Client: The target is the stress-response A/B barrel domain-containing protein from Mycena citricolor.

Target sequence: MALTHVVSFKFKSAVTEAQRQEIYESQLALATRCLSAAPESKPYIHSVVGGPNLSAEGYDKGNDFAFVMVFNSMQDFNYYDKSDPVHGAFRTRVLPLLEDAFVFDFVA

Starting nanobody: QVQLQESGGGLEQAGDSLRLSCAASGLTSSNYVSGWFRQAPGKEREFVAYIFWDDGSTYYTNSVKGRFTISRDNAKNTVYLQMNSLKPEDTAVYYCARDVLDDSSDPNSPKHYWGQGTQVTVSS

The two are predicted to dock like this:
């Protein structure tokens, strides 16, 4: 069953526009840079889409970007979350730059 | 015909250094990512390190961070693993892997190749 992983970032005020752009591009690149465990070692994320916040309704919590990632299975998501070295390095780089984040996961 | 050939394995003592090489031949497509994996007796093959060819970004499993360095030489189409501060736990057959893009340049459908493996043994 496919898992949909919704994530949105709010950057600390000191984070520069160049840093924000680099993180945005790096999140999108996870679609091709995250590789499944040996022996297959191939891209396994079904899709990653995202963009800057265009909402004007006042309910965005000040978040800067949002992303929707689709995984083909819970097993793939668990590997992504717990074991994937590319995602792990990305998380380590991003977390210190965030004031807040929103994450919501559901099966569809 | 694509072939990956590892070299540089051997018997070392704890604390020593060793450099593995992985040369590719027969490639007609663009390199995407190269990696090193290892398999200890009775264990599954595990990820050690990746390098992406476009920007040189590197990634490591936690147990080798700070001790191992993956690198590439574009001109020689070769990938290296510099292994410093070796430990007995590093004993394994080391395999290189290479993902390449075919003529379609589709990063979601790369071709995946394995080398034959080279033994690294580290005594205490």

Consultant: Every structure and effect on binding discussed here comes from computation, not measurement.

Client: Numbering each chain sequentially, the first variant carries Asp99→Val and His112→Thr in the nanobody's CDR3. Asp99 only grazes target Leu35 and Ser41, and His112 grazes Pro39, Glu40 and Ser41. What happens?

Consultant: It ranks better and becomes the template, the design that subsequent variants build on and are compared with. Val99 rests against target Leu35 and Ser41, while Thr112 hydrogen-bonds to the backbone of Glu40 and Ser41. The nanobody also gains contact around target Lys42 and Pro43 and loses some at Thr32. A nonpolar residue beside leucine and a small polar one beside exposed backbone both make chemical sense, though their contributions cannot be separated.

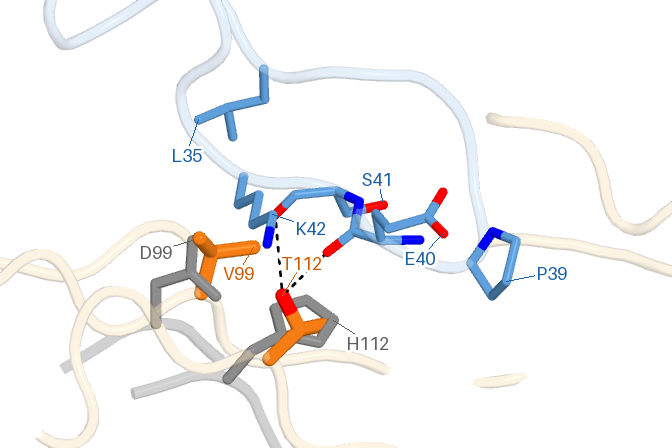
Asp99→Val and His112→Thr near target Leu35 and Pro39 to Lys42, with old side chains gray, new ones orange and target residues blue. Throughout, dashed lines are the polar contacts of just the one model drawn; the text goes by what most predictions agree on, which may be fewer bonds.

Client: What about Tyr50→Asn with Phe52→Tyr, in CDR2? Tyr50 lies against target Leu35 and Pro85, and Phe52 against Arg33 and Val86.

Consultant: That is a large predicted loss, and no reliable binding arrangement emerges. Both substitutions add polarity at a largely nonpolar patch, and asparagine also gives up a ring, which may explain it.

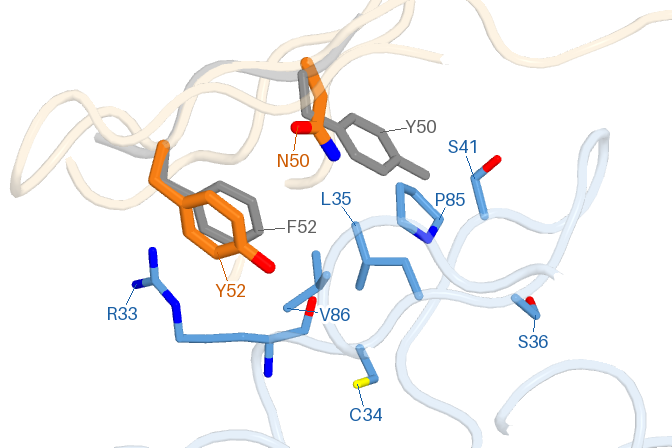
Tyr50→Asn and Phe52→Tyr laid onto the template's pose, near target Arg33, Leu35, Pro85 and Val86.

Client: And Tyr59→Val with Thr112→Leu? Tyr59 covers Pro85, Val86 and Ala89 on a target helix, while Thr112 bonds to the loop backbone.

Consultant: The pair ranks far worse, with its placement uncertain. Leucine has no hydroxyl to offer the target backbone, a plausible cause, but this variant alone cannot clear the valine.

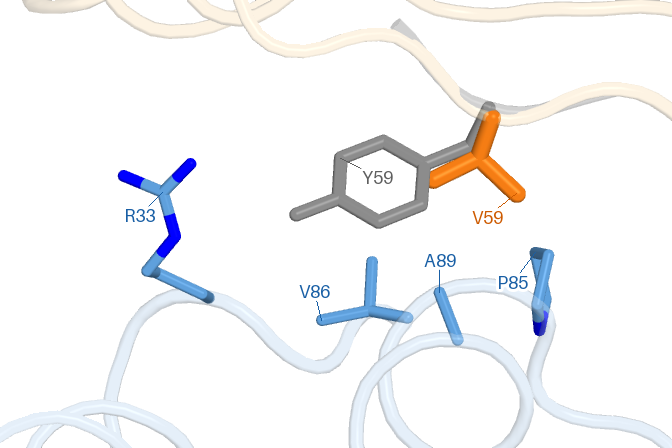
Tyr59→Val laid onto the template's pose, near target Pro85, Val86 and Ala89.

Client: Suppose we take Val99→Pro and Thr112→Ile, changing the residues that meet target Leu35, Glu40 and Ser41.

Consultant: It comes out far behind in the prediction and finds no convincing position. Proline could distort the base of CDR3, and isoleucine keeps threonine's branching without its hydroxyl. Either might be responsible.

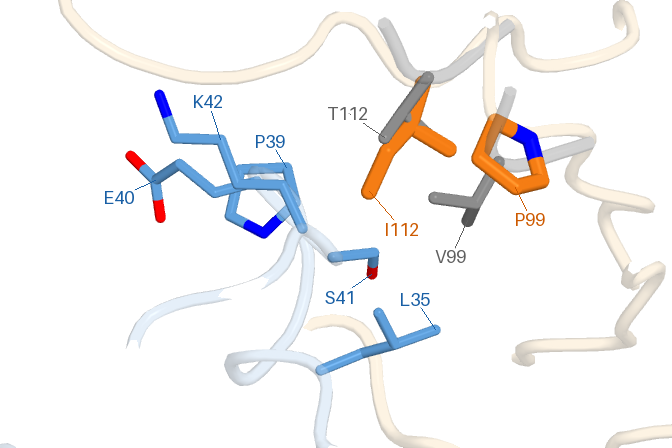
Val99→Pro and Thr112→Ile laid onto the template's pose, near target Leu35, Glu40 and Ser41.

Client: How does Pro110→Tyr fare alone? That CDR3 proline touches target Lys42 and Pro43.

Consultant: It is predicted to bind better and becomes the template. Tyr110 lies against target Pro43, nanobody Tyr32 regains a hydrogen bond to the Thr32 backbone, and Trp114 reaches target Ala38, although nanobody Val99 and Leu101 lose their contacts. Aromatic rings often sit well against proline, and replacing the nanobody's own proline may also let CDR3 resettle.

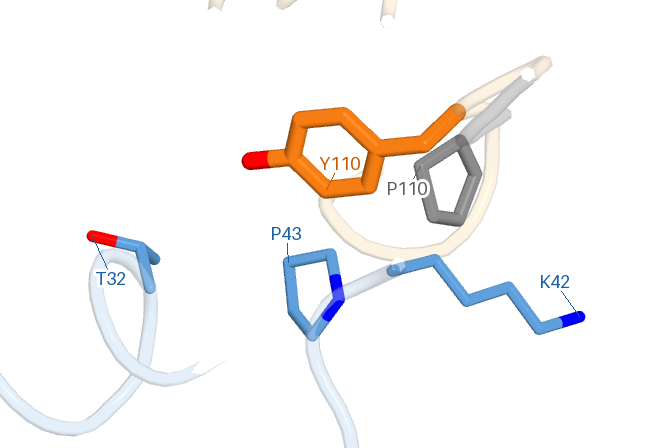
Pro110→Tyr near target Thr32, Lys42 and Pro43.

Client: Now Tyr32→Glu in CDR1, with Tyr50→Leu. Tyr32 touches target Thr32 and bonds to its backbone; Tyr50 spans target Leu35 and Pro85.

Consultant: The prediction is strongly deleterious. Glu32 makes no lasting contact, and Leu50 keeps target Leu35 but not Pro85. Framework Arg45 picks up target Ala38, evidently too little to compensate. Glutamate's side chain cannot donate a hydrogen bond, and leucine may lack the reach to span the patch.

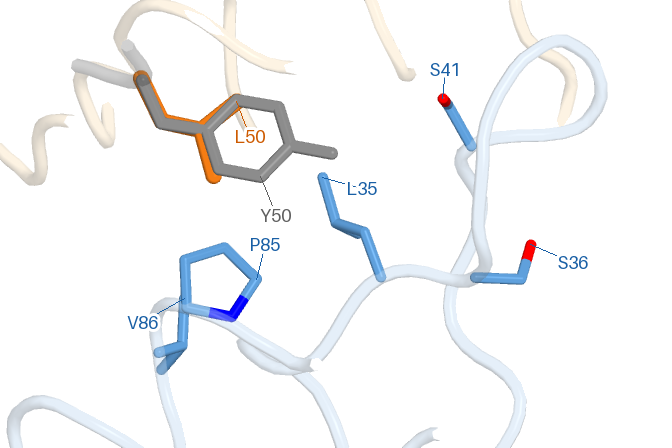
Tyr50→Leu near target Leu35, Pro85 and Val86.

Client: What of Tyr59→Phe and Tyr110→Leu? The first tyrosine covers the target helix at Pro85, Val86 and Ala89, and the second meets Pro43.

Consultant: This ranks much worse, without a dependable model of the complex. Losing the ring beside target Pro43 is one possible cause, though the removal of Tyr59's hydroxyl cannot be excluded.

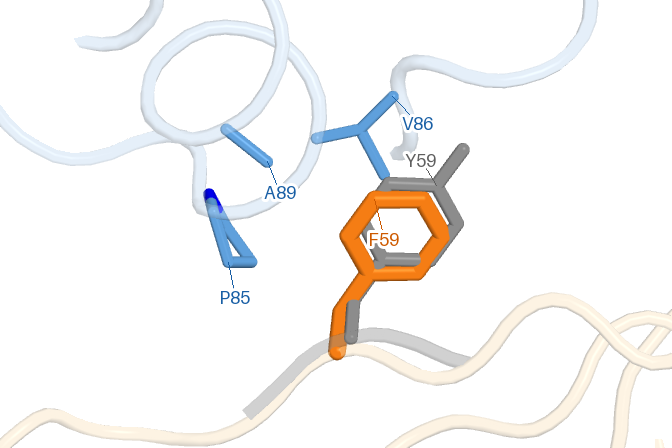
Tyr59→Phe near target Pro85, Val86 and Ala89.

Client: Consider Val33→His, Tyr50→Phe and Phe52→Trp. All the original residues touch target Leu35; Tyr50 also meets Pro85, and Phe52 meets Arg33 and Val86.

Consultant: They bring a large predicted loss, and the docking is unresolved. Histidine and tryptophan both add bulk around the same target leucine, so crowding is a reasonable guess.

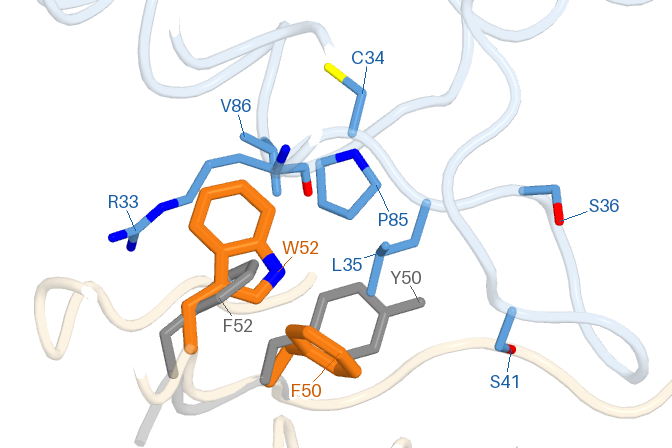
Tyr50→Phe and Phe52→Trp laid onto the template's pose, near target Arg33, Leu35, Pro85 and Val86.

Client: What if Tyr59→Val is paired with Tyr110→Trp? Again, these tyrosines meet the target's Pro85 to Ala89 helix and Pro43, respectively.

Consultant: That comes out ahead in the prediction, and both substitutions enter the template. Val59 keeps target Pro85, Val86 and Ala89, while the broader Trp110 spans Thr32, Lys42 and Pro43. Nanobody Tyr32 now engages target Arg33, and Tyr50 shifts from target Pro85 to Val86. The wider ring may drive the gain, though it is not isolated. Valine is tolerated here, casting suspicion on Leu112 in its earlier pairing.

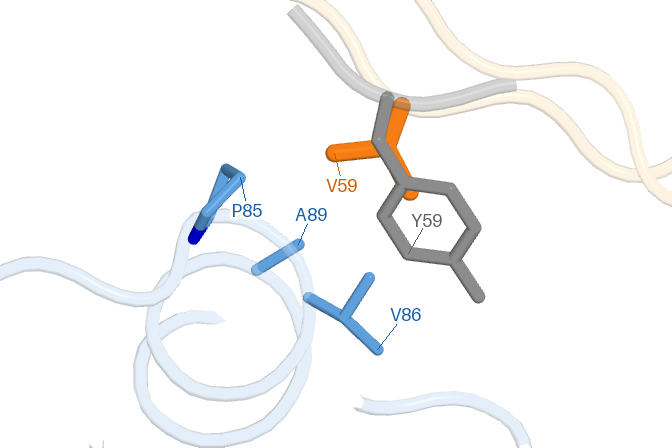
Tyr59→Val near target Pro85, Val86 and Ala89.

Client: And Tyr32→Val with Val33→Ala? Tyr32 lies against and hydrogen-bonds with target Thr32 and Arg33, and Val33 touches target Leu35.

Consultant: It is predicted to bind far worse. Neither new residue holds a steady contact, and Trp110 loses target Lys42, although Thr112 settles against Ser41. CDR1 appears to let go, perhaps because valine's side chain cannot replace the tyrosine's hydrogen bonding.

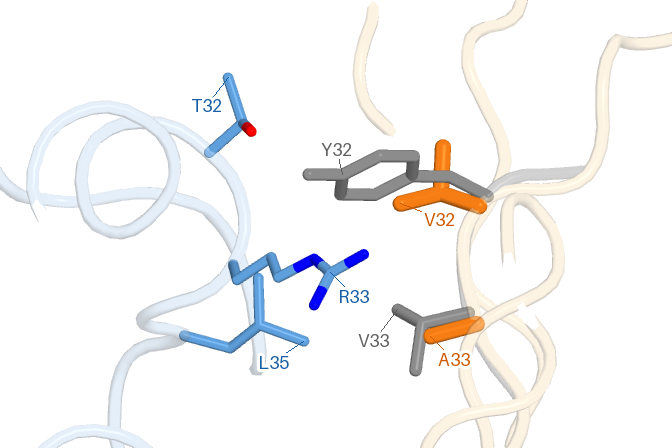
Tyr32→Val and Val33→Ala near target Thr32, Arg33 and Leu35.

Client: What does Thr112→Ile do by itself? The threonine bonds to the backbone of target Glu40 and Ser41.

Consultant: It ranks far worse. Ile112 only skims target Pro39, Glu40 and Ser41, and the hydrogen bonds are gone. With nothing else substituted, this is good evidence that the loop favors a small hydroxyl-bearing partner, and it fits the earlier losses involving this position.

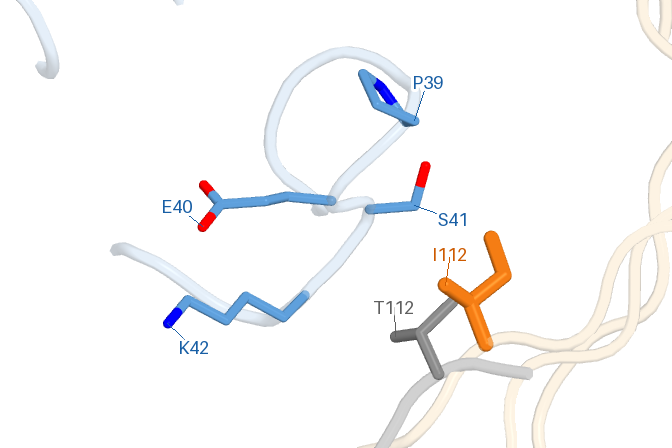
Thr112→Ile near target Pro39 to Lys42.

Client: Take Tyr32→Asn, Val33→Ala and Asp102→Tyr. Tyr32 engages target Thr32 and Arg33, Val33 meets Leu35, and Asp102 in CDR3 has no stable target contact.

Consultant: This is a predicted gain, and all three join the template. Asn32 keeps the hydrogen bond to the target's Thr32 backbone, Ala33 just brushes Leu35, and Tyr102 makes no steady contact. Thr112 also rests against target Ser41. Asparagine can donate a hydrogen bond where valine cannot, which may distinguish this from the other Ala33 variant. Still, CDR1 touches less than in the previous template, so the contacts do not explain the gain.

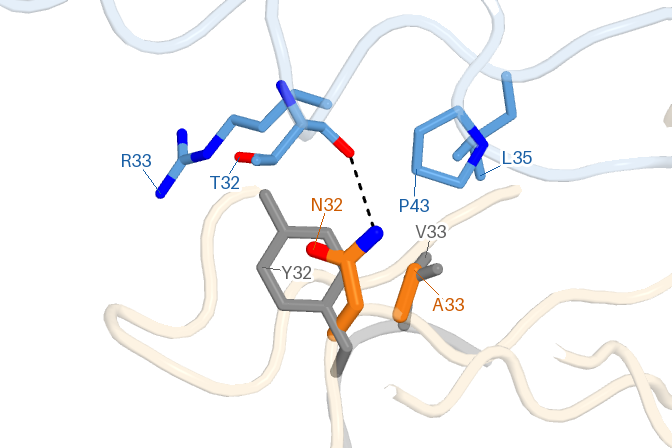
Tyr32→Asn and Val33→Ala near target Thr32, Arg33 and Leu35.

Client: How about Val59→Met and Thr112→Leu? Val59 sits on target Pro85, Val86 and Ala89, and Thr112 holds Glu40 and Ser41.

Consultant: The variant falls far behind in the prediction, with no trustworthy placement. Losing the hydroxyl at 112 again could be enough, so little can be concluded about methionine.

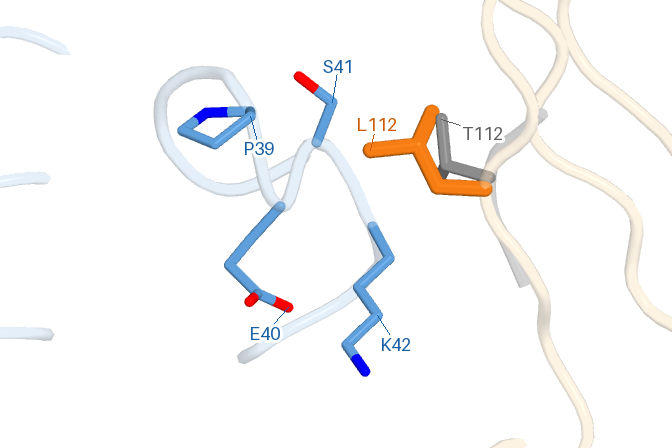
Thr112→Leu laid onto the template's pose, near target Pro39 to Lys42.

Client: And Ser57→Phe with Val59→Leu, both in CDR2? Ser57 hydrogen-bonds to target Arg33, and Val59 covers the same helix patch.

Consultant: Together they are predicted to be strongly deleterious. Phe57 leans on target Arg33 without the hydrogen bond, Leu59 keeps Pro85 and Val86 but misses Ala89, and Trp110 loses target Thr32. The arginine may prefer a polar partner here, though poorer helix coverage could also contribute.

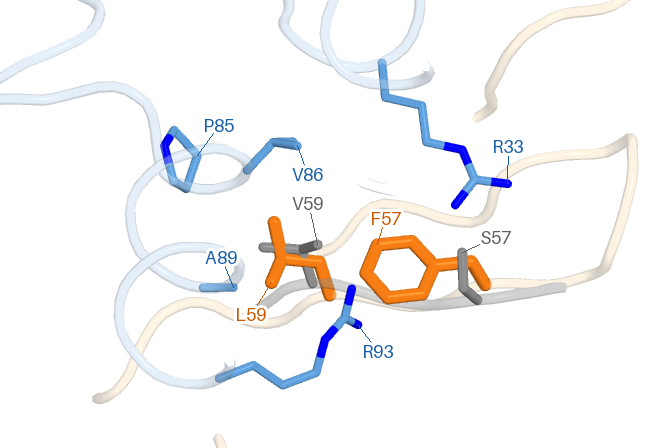
Ser57→Phe and Val59→Leu near target Arg33, Pro85, Val86 and Ala89.

Client: Nanobody Asp54 forms a salt bridge with target Arg33. What does Asp54→Tyr do?

Consultant: It causes a large predicted loss. Tyr54 hardly reaches the arginine, and Ser57's hydrogen bond to it disappears too. The aspartate probably both matches the charge and holds Arg33 where its other partners can reach it.

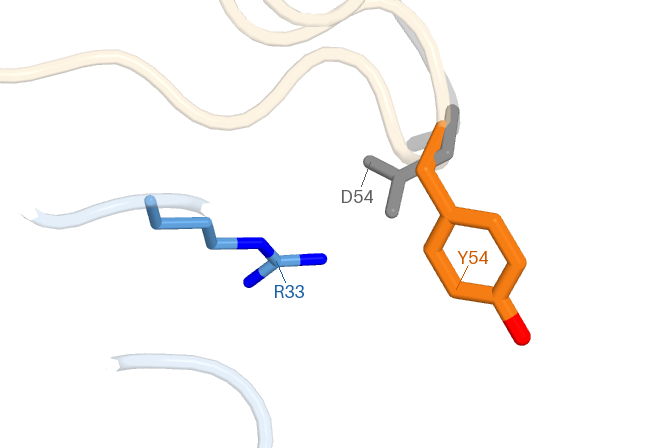
Asp54→Tyr near target Arg33.

Client: Its neighbor Asp55 also forms a salt bridge with target Arg33. What about Asp55→Glu?

Consultant: It ranks far worse, even though Glu55 keeps the salt bridge. The contacts offer no explanation. The longer, more flexible side chain might suit this CDR2 turn poorly, but that is conjecture.

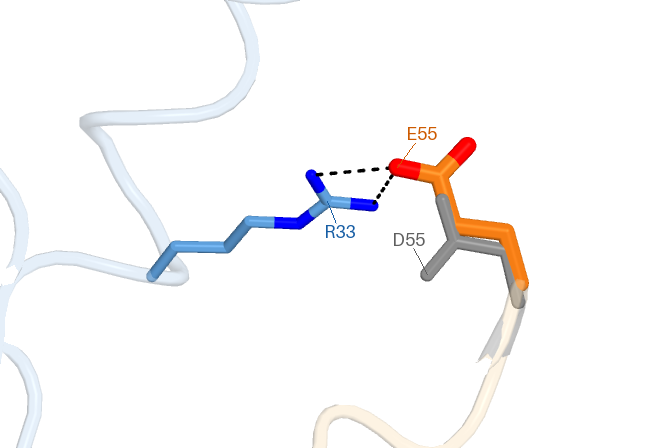
Asp55→Glu near target Arg33.

Client: Consider Asn32→Tyr, Ala33→Ile and Val59→Tyr. Asn32 bonds to the target's Thr32 backbone, Ala33 brushes Leu35, and Val59 covers Pro85, Val86 and Ala89.

Consultant: The result is predicted to bind much worse. Ile33 does press against target Leu35, but Tyr32 has no lasting contact and Tyr59 misses Pro85. Ser57's bond to target Arg33 and Thr112's close fit against Ser41 also go. Both tyrosines made good contacts in earlier templates, so the combined bulk, or the changed surroundings, may be shifting the fit.

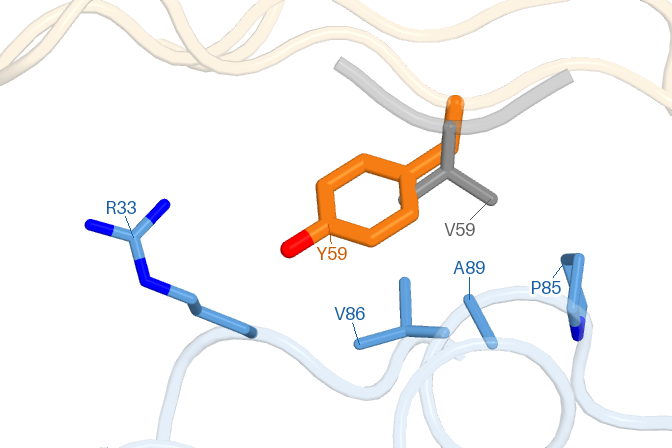
Val59→Tyr near target Arg33, Pro85, Val86 and Ala89.

Client: What happens with Phe52→Tyr and Trp110→Tyr? Phe52 touches target Arg33 and Val86, and Trp110 spans Thr32, Lys42 and Pro43.

Consultant: That ranks worse. Tyr52 stays against target Arg33 and gains a hydrogen bond to its backbone, but leaves Val86. Tyr110 keeps Lys42 and Pro43 without reaching Thr32, and Val59 loses target Pro85 and Ala89. The new bond apparently does not repay the lost surface contact.

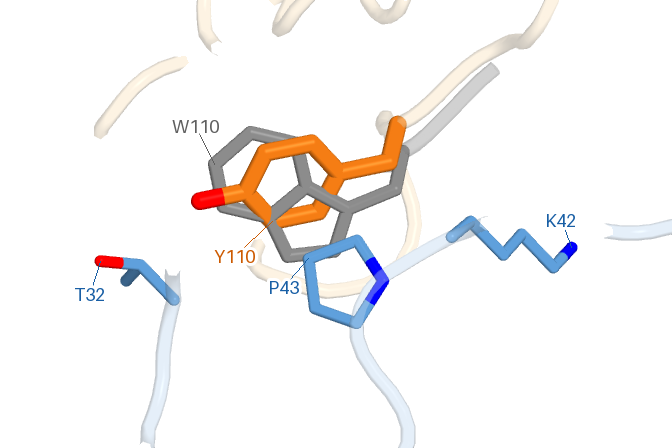
Trp110→Tyr near target Thr32, Lys42 and Pro43.

Client: And Tyr50→Arg with Asp55→Asn? Tyr50 lies against target Leu35 and Val86, and Asp55 pairs with Arg33.

Consultant: It comes out behind in the prediction. Arg50 retains only target Leu35, Asn55 has a hydrogen bond to Arg33 in place of the salt bridge, and Val59 loses target Ala89. Adding charge at a nonpolar patch and removing it beside the arginine could each cost something.

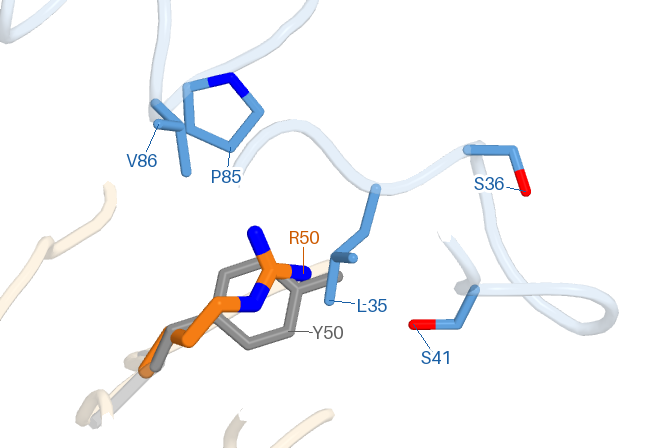
Tyr50→Arg near target Leu35, Pro85 and Val86.

Client: Which design is best overall?

Consultant: The template carrying Tyr32→Asn, Val33→Ala, Tyr59→Val, Asp99→Val, Asp102→Tyr, Pro110→Trp and His112→Thr. It ranks far better than the start, and its interface is predicted with confidence.

Its sequence is: QVQLQESGGGLEQAGDSLRLSCAASGLTSSNNASGWFRQAPGKEREFVAYIFWDDGSTVYTNSVKGRFTISRDNAKNTVYLQMNSLKPEDTAVYYCARVVLYDSSDPNSWKTYWGQGTQVTVSS

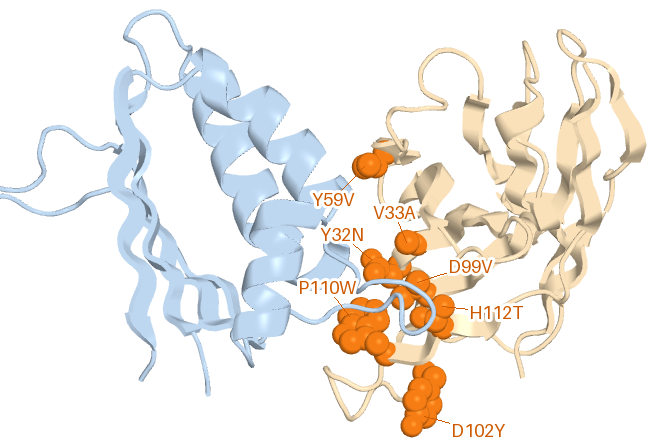
The whole final complex, target pale blue and nanobody pale orange, with side chains that differ from the start as orange spheres.

Client: So what does this target want from a binder?

Consultant: The predictions favor precise polar partners around a nonpolar center. Target Arg33 is best met by nanobody Asp54 and Asp55, supported by Ser57. The backbone of target Glu40 and Ser41 favors threonine at 112, and that of Thr32 a hydrogen-bonding residue such as asparagine at 32.

In the center, nanobody Tyr50 and Phe52 supply rings for target Leu35, Val86 and Arg33, with Val99 also against Leu35. A compact Val59 suffices for the helix at Pro85, Val86 and Ala89, while a broad aromatic at 110, preferably tryptophan, covers Thr32, Lys42 and Pro43. Framework Phe37, Phe47 and Trp114 complete the interface at target Ala38, Pro85 and Pro39.

The clearest things to avoid, each predicted to be costly alone, are isoleucine at 112, tyrosine at 54 and even glutamate at 55. On weaker evidence from combined substitutions, the predictions also disfavor leucine at 112, replacing Tyr50 or Phe52, glutamate or valine at 32, and added bulk at 33 or 57.